# A nanobody against an archaeal DUF91 domain-containing protein

Target sequence: MSIISDVLANRLTLLQSINSTLSFEGDTMDTPIGTRALIRVLDNGELIALEFIEPEGMWSESDVLEEYAETVEEGINTTIIVSENEKDKIREEFGQDSIIKIISYDEIGSSLQYIS

Starting nanobody: QVQLQESGGGLVQAGGSLRLSCAASGHTYIIKTMGWFRQAPGKEREFVGAIKLILLKTSYADSVKDRFTISRDNAKNTVYLEMNNLKPEDTAVYYCAARVPGKSKPFLEESIDYWGQGTQVTVSS

Predicted structure:
């Protein structure tokens, strides 16, 4: 099992355990530098939040940065889940954007993306 | 290197329904938006609809709004075009299209990075 698939499975389990009215859909995307994971949070079929689970180095790829910028443009509540080693650098890149949350793999059990 | 393969075209009576599929293969991780264009005989190729793959946000041409629906297979790089209440003027070759990231441009014919070969849809009156 890869770390990304473990993080995805554990995060999905948590989200499903604390909310029974939303739908949570996991997705994986294989790339040359690693597999990415994504959780879509749906309310009656409507996307209300996204969680990106990124392997080391992925967040700084230009196409990935464009994806994050697009979620900000659409106003989607967004969480980026990265290794502890990358947390500070990615937070510096995005600054004090209140719509994007950055957490580490170790924080997936205690962090709730939907609390403002 | 992305390849797009359409399927599901055919002959259908007016008022009928048809579902087209477009499967992406190759370096599919680079695809940001997938969609459909169509070209009727003697006419310019026109936009039908598109879906942003991460956001699942869809858009449609006015002429097909409320009759056509685009969706994607979450586990596969496949999008569908469900066409309902088909009319003879929907007769066309339907092309799957894909755009990669890094292009701050709308989903227009001149902005498409990859095209399928097309599949014929014929709606008889």
């Amino acid at each position: 099992m890869s770390i990304i698939s473990d993080v995805l499975a554990n995060r999905l389990t948590l989200l499903q355990s604390i909310n029974s009215t939303l739908s949570f859909e996991g997705d994986t995307m294989d790339t040359p530098i690693g597999t990415r994971a994504l959780i879509r949070v749906l309310d009656n079929g409507e996307l209300i939040a996204l969680e990106f689970i990124e392997p080391e180095g992925m967040w700084s790829e230009s196409d990935v940065l464009e994806e994050y910028a697009e979620t900000v443009e659409e106003g989607i509540n967004t969480t980026i889940i990265v290794s502890e080693n990358e947390k500070d650098k990615i937070r510096e890149e995005f600054g004090q954007d209140s719509i994007i949350k950055i957490i580490s793999y170790d924080e997936i059990g205690s962090s709730l993306q939907y609390i403002s | 290197q992305v390849q797009l393969q359409e399927s599901g075209g055919g002959l259908v009576q007016a008022g009928g329904s048809l579902r087209l599929s477009c499967a992406a293969s190759g370096h599919t991780y680079i695809i940001k938006t997938m969609g459909w264009f169509r070209q009727a005989p003697g006419k310019e190729r026109e936009f039908v609809g598109a879906i942003k793959l991460i956001l699942l946000k869809t858009s449609y041409a006015d002429s097909v709004k409320d009759r056509f629906t685009i969706s994607r297979d979450n586990a596969k790089n496949t999008v569908y075009l469900e066409m309902n209440n088909l009319k003879p003027e929907d007769t066309a070759v339907y092309y799957c299209a894909a755009r990669v990231p890094g292009k701050s441009k709308p989903f227009l014919e001149e902005s498409i990075d990859y095209w399928g070969q097309g599949t014929q849809v014929t709606v008889s009156s």

The site is largely acidic. A helical stretch of the target presents D63, E66, E67, E70, E73 and E74, beside strands carrying R40 and the hydrophobic L38, L47 and F52. The binder's CDR2 reaches both surfaces, while CDR1 and CDR3 flank it.

Structures and outcomes alike are computed, not measured. Numbering is sequential along each chain, with no antibody scheme. Substitutions are always in the binder, and the starting nanobody is the current lead until something outranks it.

## The loops around the acidic helix

Trial 1 changes K to I at position 32 and K to W at 57. These lysines form salt bridges with the target's E67 and E74, respectively. My guess from the model is that the pair greatly weakens binding. No reliable pose emerges, plausibly because both charged anchors are gone.

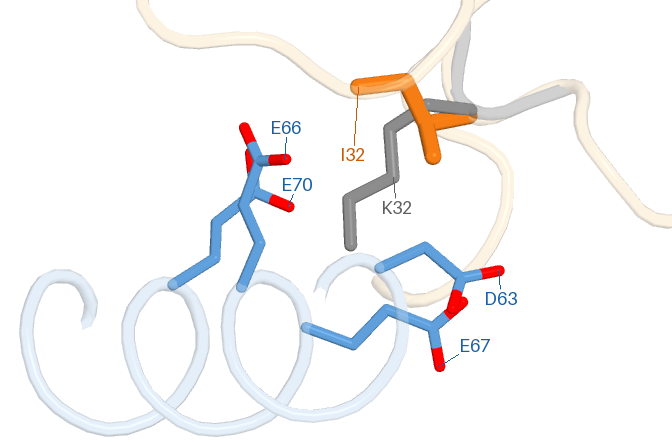
K to I at 32 near target D63, E66, E67 and E70, with the variant laid onto the earlier pose (old side chain gray, new orange, target blue). These views use one predicted model apiece and draw its polar contacts as dashes; the text follows the consensus of the predictions, so the two can differ.

Trial 2 changes Y to F at 29, L to M at 55 and P to R at 101. Y29 rests on target T31 and P32, L55 on L47, E70 and T71, and P101 on D63. What the set produces is essentially unaltered predicted binding. F29 keeps only P32, M55 adds E74 and R101 bridges to D63, so small gains and losses may cancel. The current lead stays.

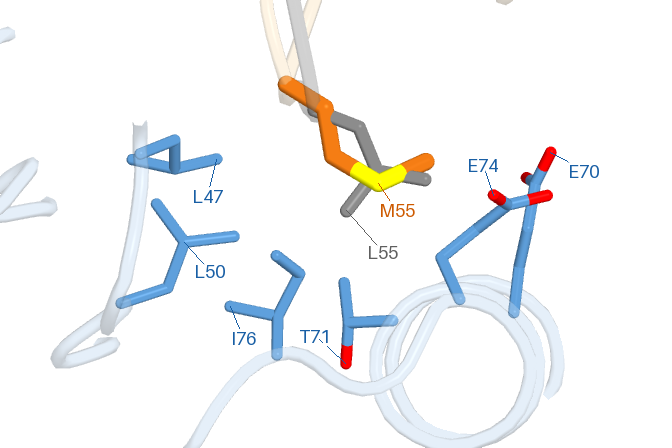
L to M at 55, with target L47, E70, T71 and E74.

Trial 3 changes T to S at 33, which has no stable contact, and P to S at 101, which touches target D63. This variant is predicted to bind more tightly and becomes the current lead. Neither serine holds the target, and binder G102 loses its backbone hydrogen bond to E66. The contacts do not explain the gain, though removing proline may let CDR3 relax.

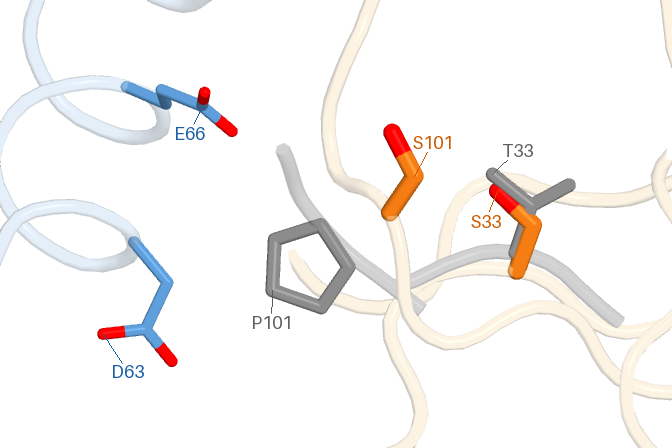
P to S at 101 and T to S at 33, with target D63 and E66.

Trial 4 examines Y to M at 29, which lies against target T31 and P32, and S to P at 104, which grazes E73. Predicted binding is greatly diminished. M29 shifts to the target's D30, P104 has no lasting partner, and binder K32 loses a contact with D63. The loss of a ring against proline, or a stiffened CDR3, could be responsible.

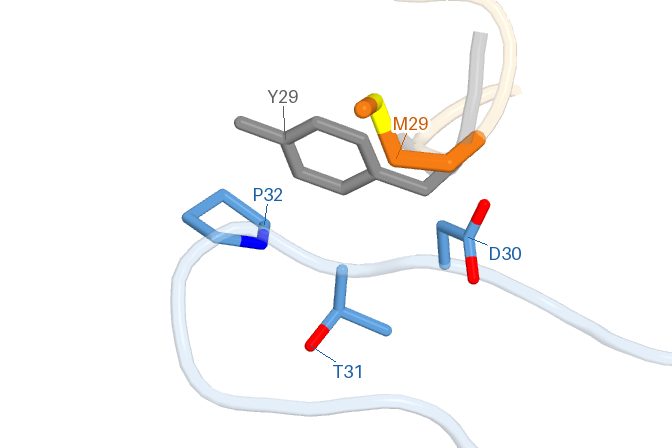
Y to M at 29, with target D30, T31 and P32.

Trial 5 changes I to R at 30, K to R at 52 and G to L at 102. I30 has no regular partner, K52 bridges to target E70, and G102 brushes E66 and E70. For this variant, modelled binding strength grows, and all three substitutions carry forward.

R52 bridges to both E70 and E74, as its broad guanidinium group allows. L102 lies along E66, E67 and E70 and restores the backbone bond to E66, while R30 stays unengaged. These gains seem to outweigh the packing lost between binder L55 and T71, and between binder K57 and E74.

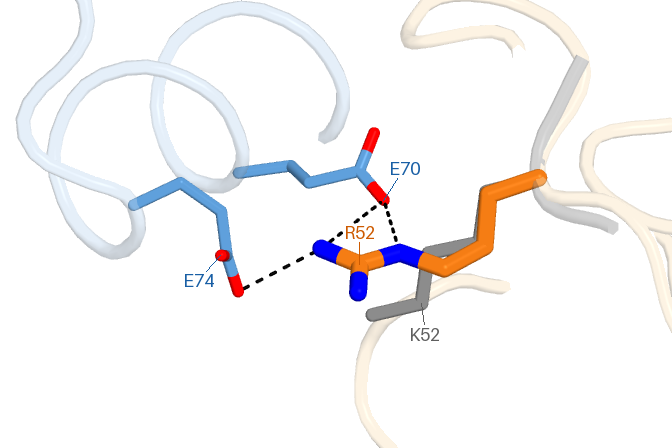
K to R at 52, with target E70 and E74.

## CDR2 at the strands and CDR3 at the helix

Trial 6 changes L to Y at 55, L to W at 56 and S to K at 101. L55 touches target L47, E70 and E74, L56 leans on R40, and S101 skims E66. I expect from the model that these sharply weaken binding. Y55 adds contacts with L50 and I76 and hydrogen bonds to T71, W56 adds E25, and K101 holds nothing. However, binder K32 loses D63 and L102 loses its backbone bond. The large rings may gain local contact at the expense of overall fit.

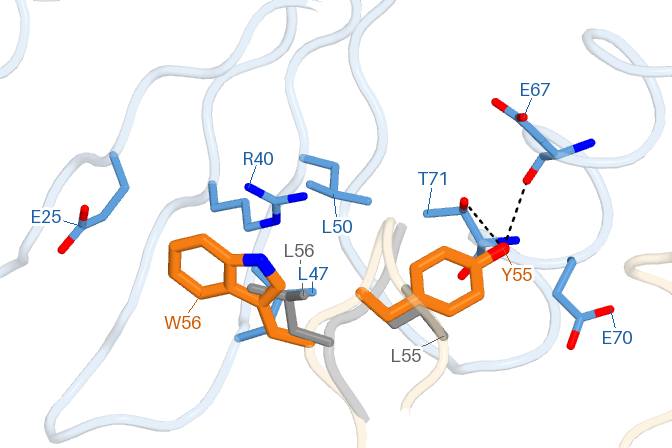
L to Y at 55 and L to W at 56, with target E25, R40, L47, L50 and T71.

Trial 7 changes S to Y at 101, which skims target E66, and L to F at 102, which covers E66, E67 and E70. The result is weaker predicted binding. Both rings only graze D63 and E66. Binder R52 gains packing against E70 and K105 bridges to E74, but this apparently cannot replace leucine's fit along the helix.

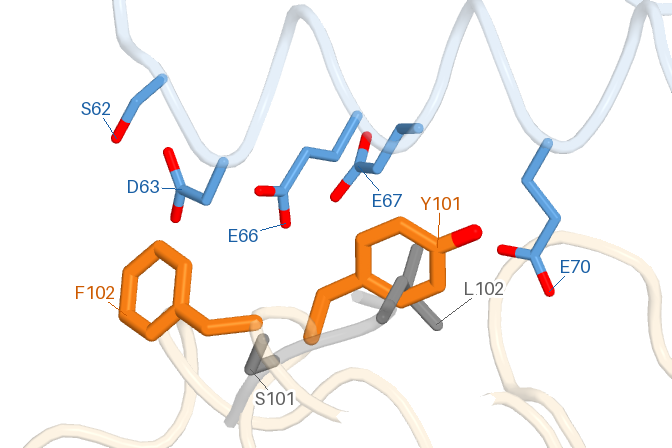
L to F at 102 and S to Y at 101 near target D63, E66, E67 and E70, with the old binder laid onto the new pose.

Trial 8 changes L to Y at 53, L to F at 56 and K to R at 103. The backbone of L53 hydrogen-bonds to target R40, L56 rests on R40, and K103 lies against E66. This variant is predicted to bind more loosely. Both R40 contacts survive, but R103 hardly reaches E66. Binder L102 loses its backbone bond, and framework R72 loses its salt bridge to target D27. These polar losses may outweigh new packing by binder L55 on T71 and N74 on D27.

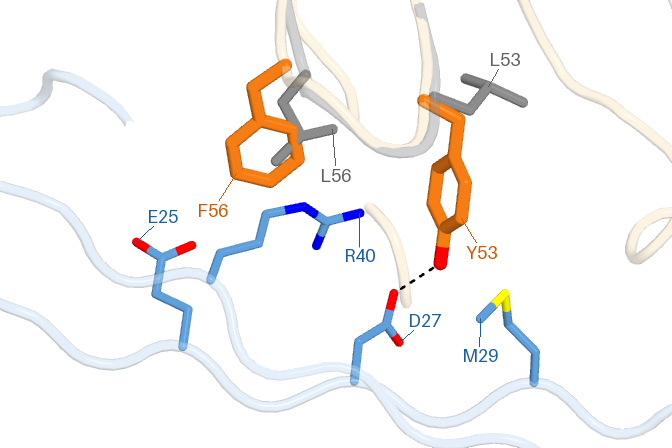
L to Y at 53 and L to F at 56, with target E25, D27, M29 and R40.

Trial 9 examines S to T at 101, L to V at 102 and S to Y at 104. S101 skims target E66, L102 covers E66, E67 and E70, and S104 has no consistent contact. Computed binding is about unaffected, and the current lead stands. V102 gives up E67 and the backbone bond, and Y104 finds no partner. A hydrogen bond from T101 to E66 and a salt bridge from binder K105 to E73 may compensate.

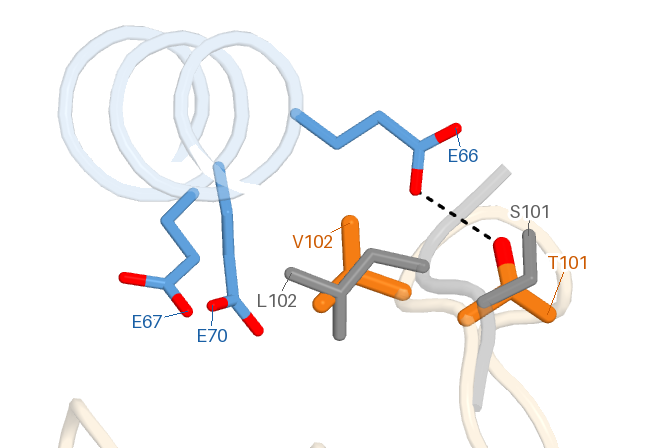
L to V at 102 and S to T at 101, with target E66, E67 and E70.

Trial 10 changes R to A at 52, which bridges target E70 and E74, and L to H at 102, which covers E66, E67 and E70. Predicted binding strength shrinks. H102 still touches E66 and E67 and hydrogen-bonds to E70, but A52 holds nothing and binder K32 slips off D63. The missing salt bridges are a likely cost, though not an isolated one.

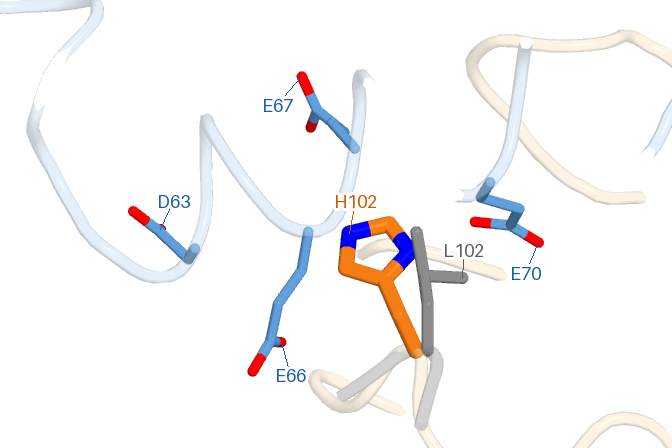
L to H at 102, with target D63, E66, E67 and E70.

## CDR1 and the row of glutamates

Trial 11 changes K to Y at 32, L to F at 53 and L to Y at 102. K32 touches target D63 and bridges to E67, L53 bonds to R40 through its backbone, and L102 lies along the helix. Going by the model, my guess is that the set weakens binding severely. F53 keeps its bond, but Y32 moves to the target's M29, Y102 moves to D63 and V64, and binder L55 leaves E74. Losing the charge at 32 and adding bulk probably displace the binder.

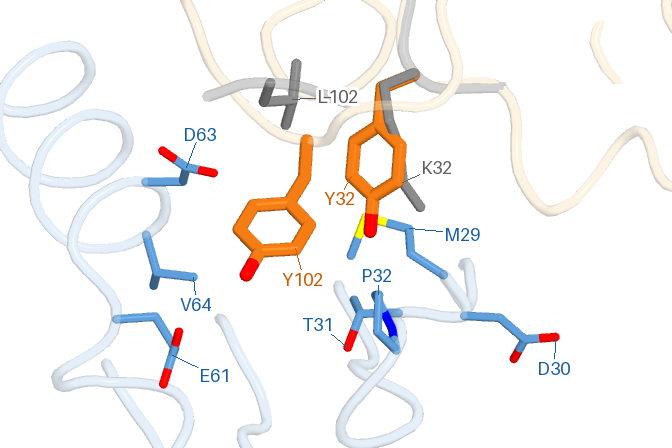
L to Y at 102 and K to Y at 32 near target M29, D63 and V64, with the old binder laid onto the new pose.

Trial 12 changes Y to W at 29, which rests on target T31 and P32, and S to N at 101, which skims E66. What this produces is much the same predicted binding, so neither is kept. Both new residues retain the old contacts, suggesting that another aromatic ring serves equally well at 29.

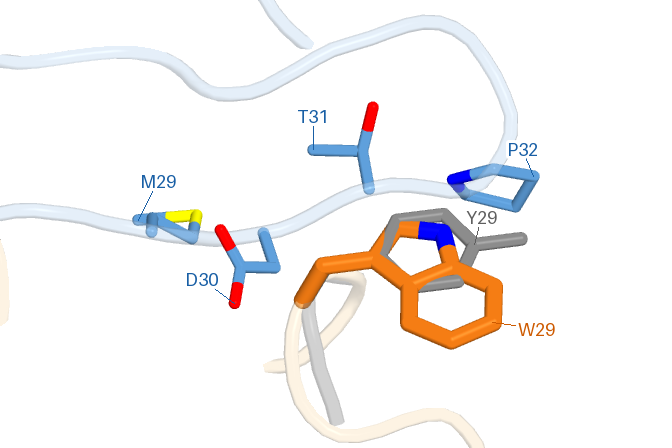
Y to W at 29, with target T31 and P32.

Trial 13 changes L to I at 55, K to Y at 105 and P to D at 106. L55 touches target L47, E70 and E74, while the other two have no stable contacts. This variant is predicted to bind more tightly and becomes the current lead.

I55 trades L47 for I76. Y105 lies against E70 and E73 and hydrogen-bonds to E73, while D106 stays unengaged. Binder K103 gains a salt bridge to E66, and L102 loses its backbone bond. Tyrosine plausibly helps by covering the glutamates' carbon stems while bonding to a carboxylate, though its share is not isolated.

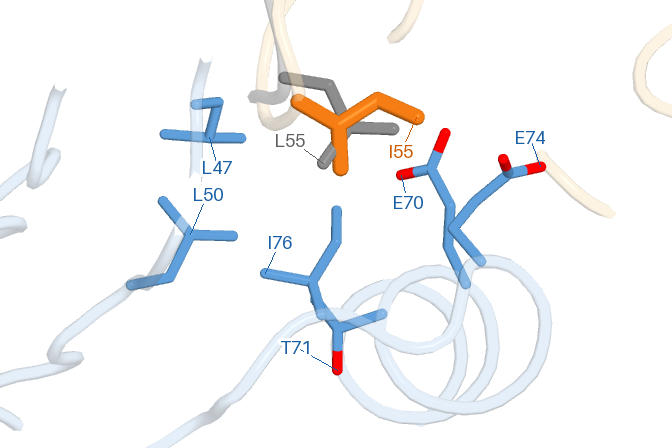
L to I at 55, with target L47, E70, E74 and I76.

Trial 14 examines K to R at 32, which bridges target D63 and E67, and R to A at 52, which bridges E70 and E74. Modelled binding is diminished. R32 keeps its bridges but sits near the target's like-charged R36. A52 scarcely meets E70, and binder Y105 lets go of E73. Both the repulsion and the lost bridges may contribute.

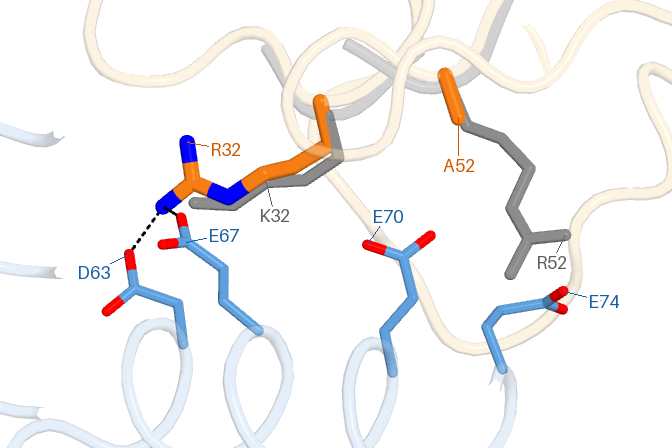
K to R at 32 and R to A at 52, with target D63, E67, E70 and E74.

Trial 15 changes Y to D at 29, R to S at 52 and L to G at 56. The old residues meet target T31 and P32, E70 and E74, and R40, respectively. Predicted binding strength shrinks drastically. The model finds no dependable pose, probably because several supports vanish while a negative charge arrives near an acidic surface.

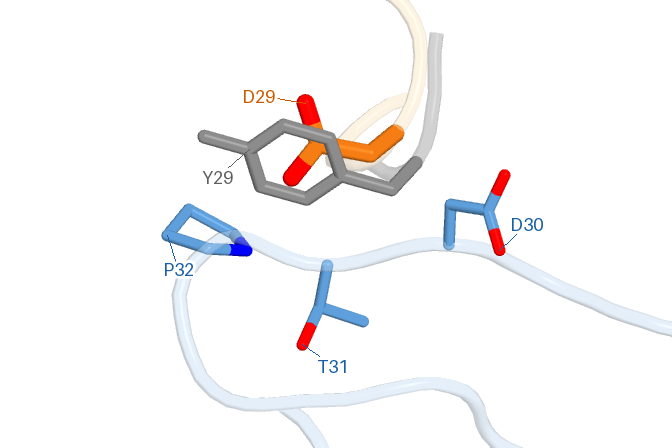
Y to D at 29, with target D30, T31 and P32.

Trial 16 changes R to W at 52, which bridges target E70 and E74, and I to N at 54, which nestles against the target's F52 and E67. My guess from the prediction is that the pair greatly weakens binding. N54 keeps the backbone bond to R40 and hydrogen-bonds to E67, but leaves F52. W52 finds no partner, binder I55 loses E70, and Y105 loses its bond to E73. Removing charge pairing and hydrophobic contact together is the likely cause.

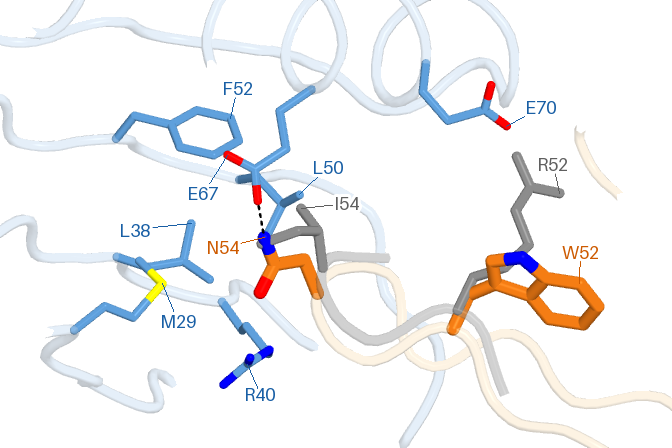
I to N at 54 and R to W at 52, with target R40, F52, E67 and E70.

## The whole interface

The best design comes from trial 13 and combines S33 and S101, then R30, R52 and L102, then I55, Y105 and D106. Its modelled interface is confident, and its predicted binding is far better than the starting nanobody's.

Final nanobody: QVQLQESGGGLVQAGGSLRLSCAASGHTYRIKSMGWFRQAPGKEREFVGAIRLIILKTSYADSVKDRFTISRDNAKNTVYLEMNNLKPEDTAVYYCAARVSLKSYDFLEESIDYWGQGTQVTVSS

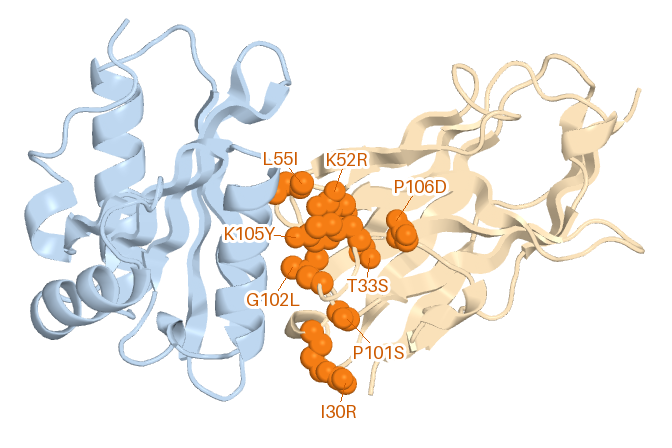
The final complex, with the target pale blue, the binder pale orange and the side chains that differ from the start as orange spheres.

The predictions favor positive charges matched to the acidic helix: binder K32 for D63 and E67, R52 for E70 and E74, K57 for E74, and K103 for E66. Among these charges they favor aliphatic side chains at 54, 55 and 102, with tyrosine at 105 reaching E73. Toward the strands and adjoining loop, the favored design keeps backbone bonds from 53 and 54 to the target's R40, leucine at 56, framework R72 paired with D27, and an aromatic ring at 29 against the target's P32.

The predictions argue against removing the charge at 32 or 52, and against rings at 53, 55, 56 or 102. Every trial combines substitutions, so these preferences are inferred from recurring patterns rather than established residue by residue.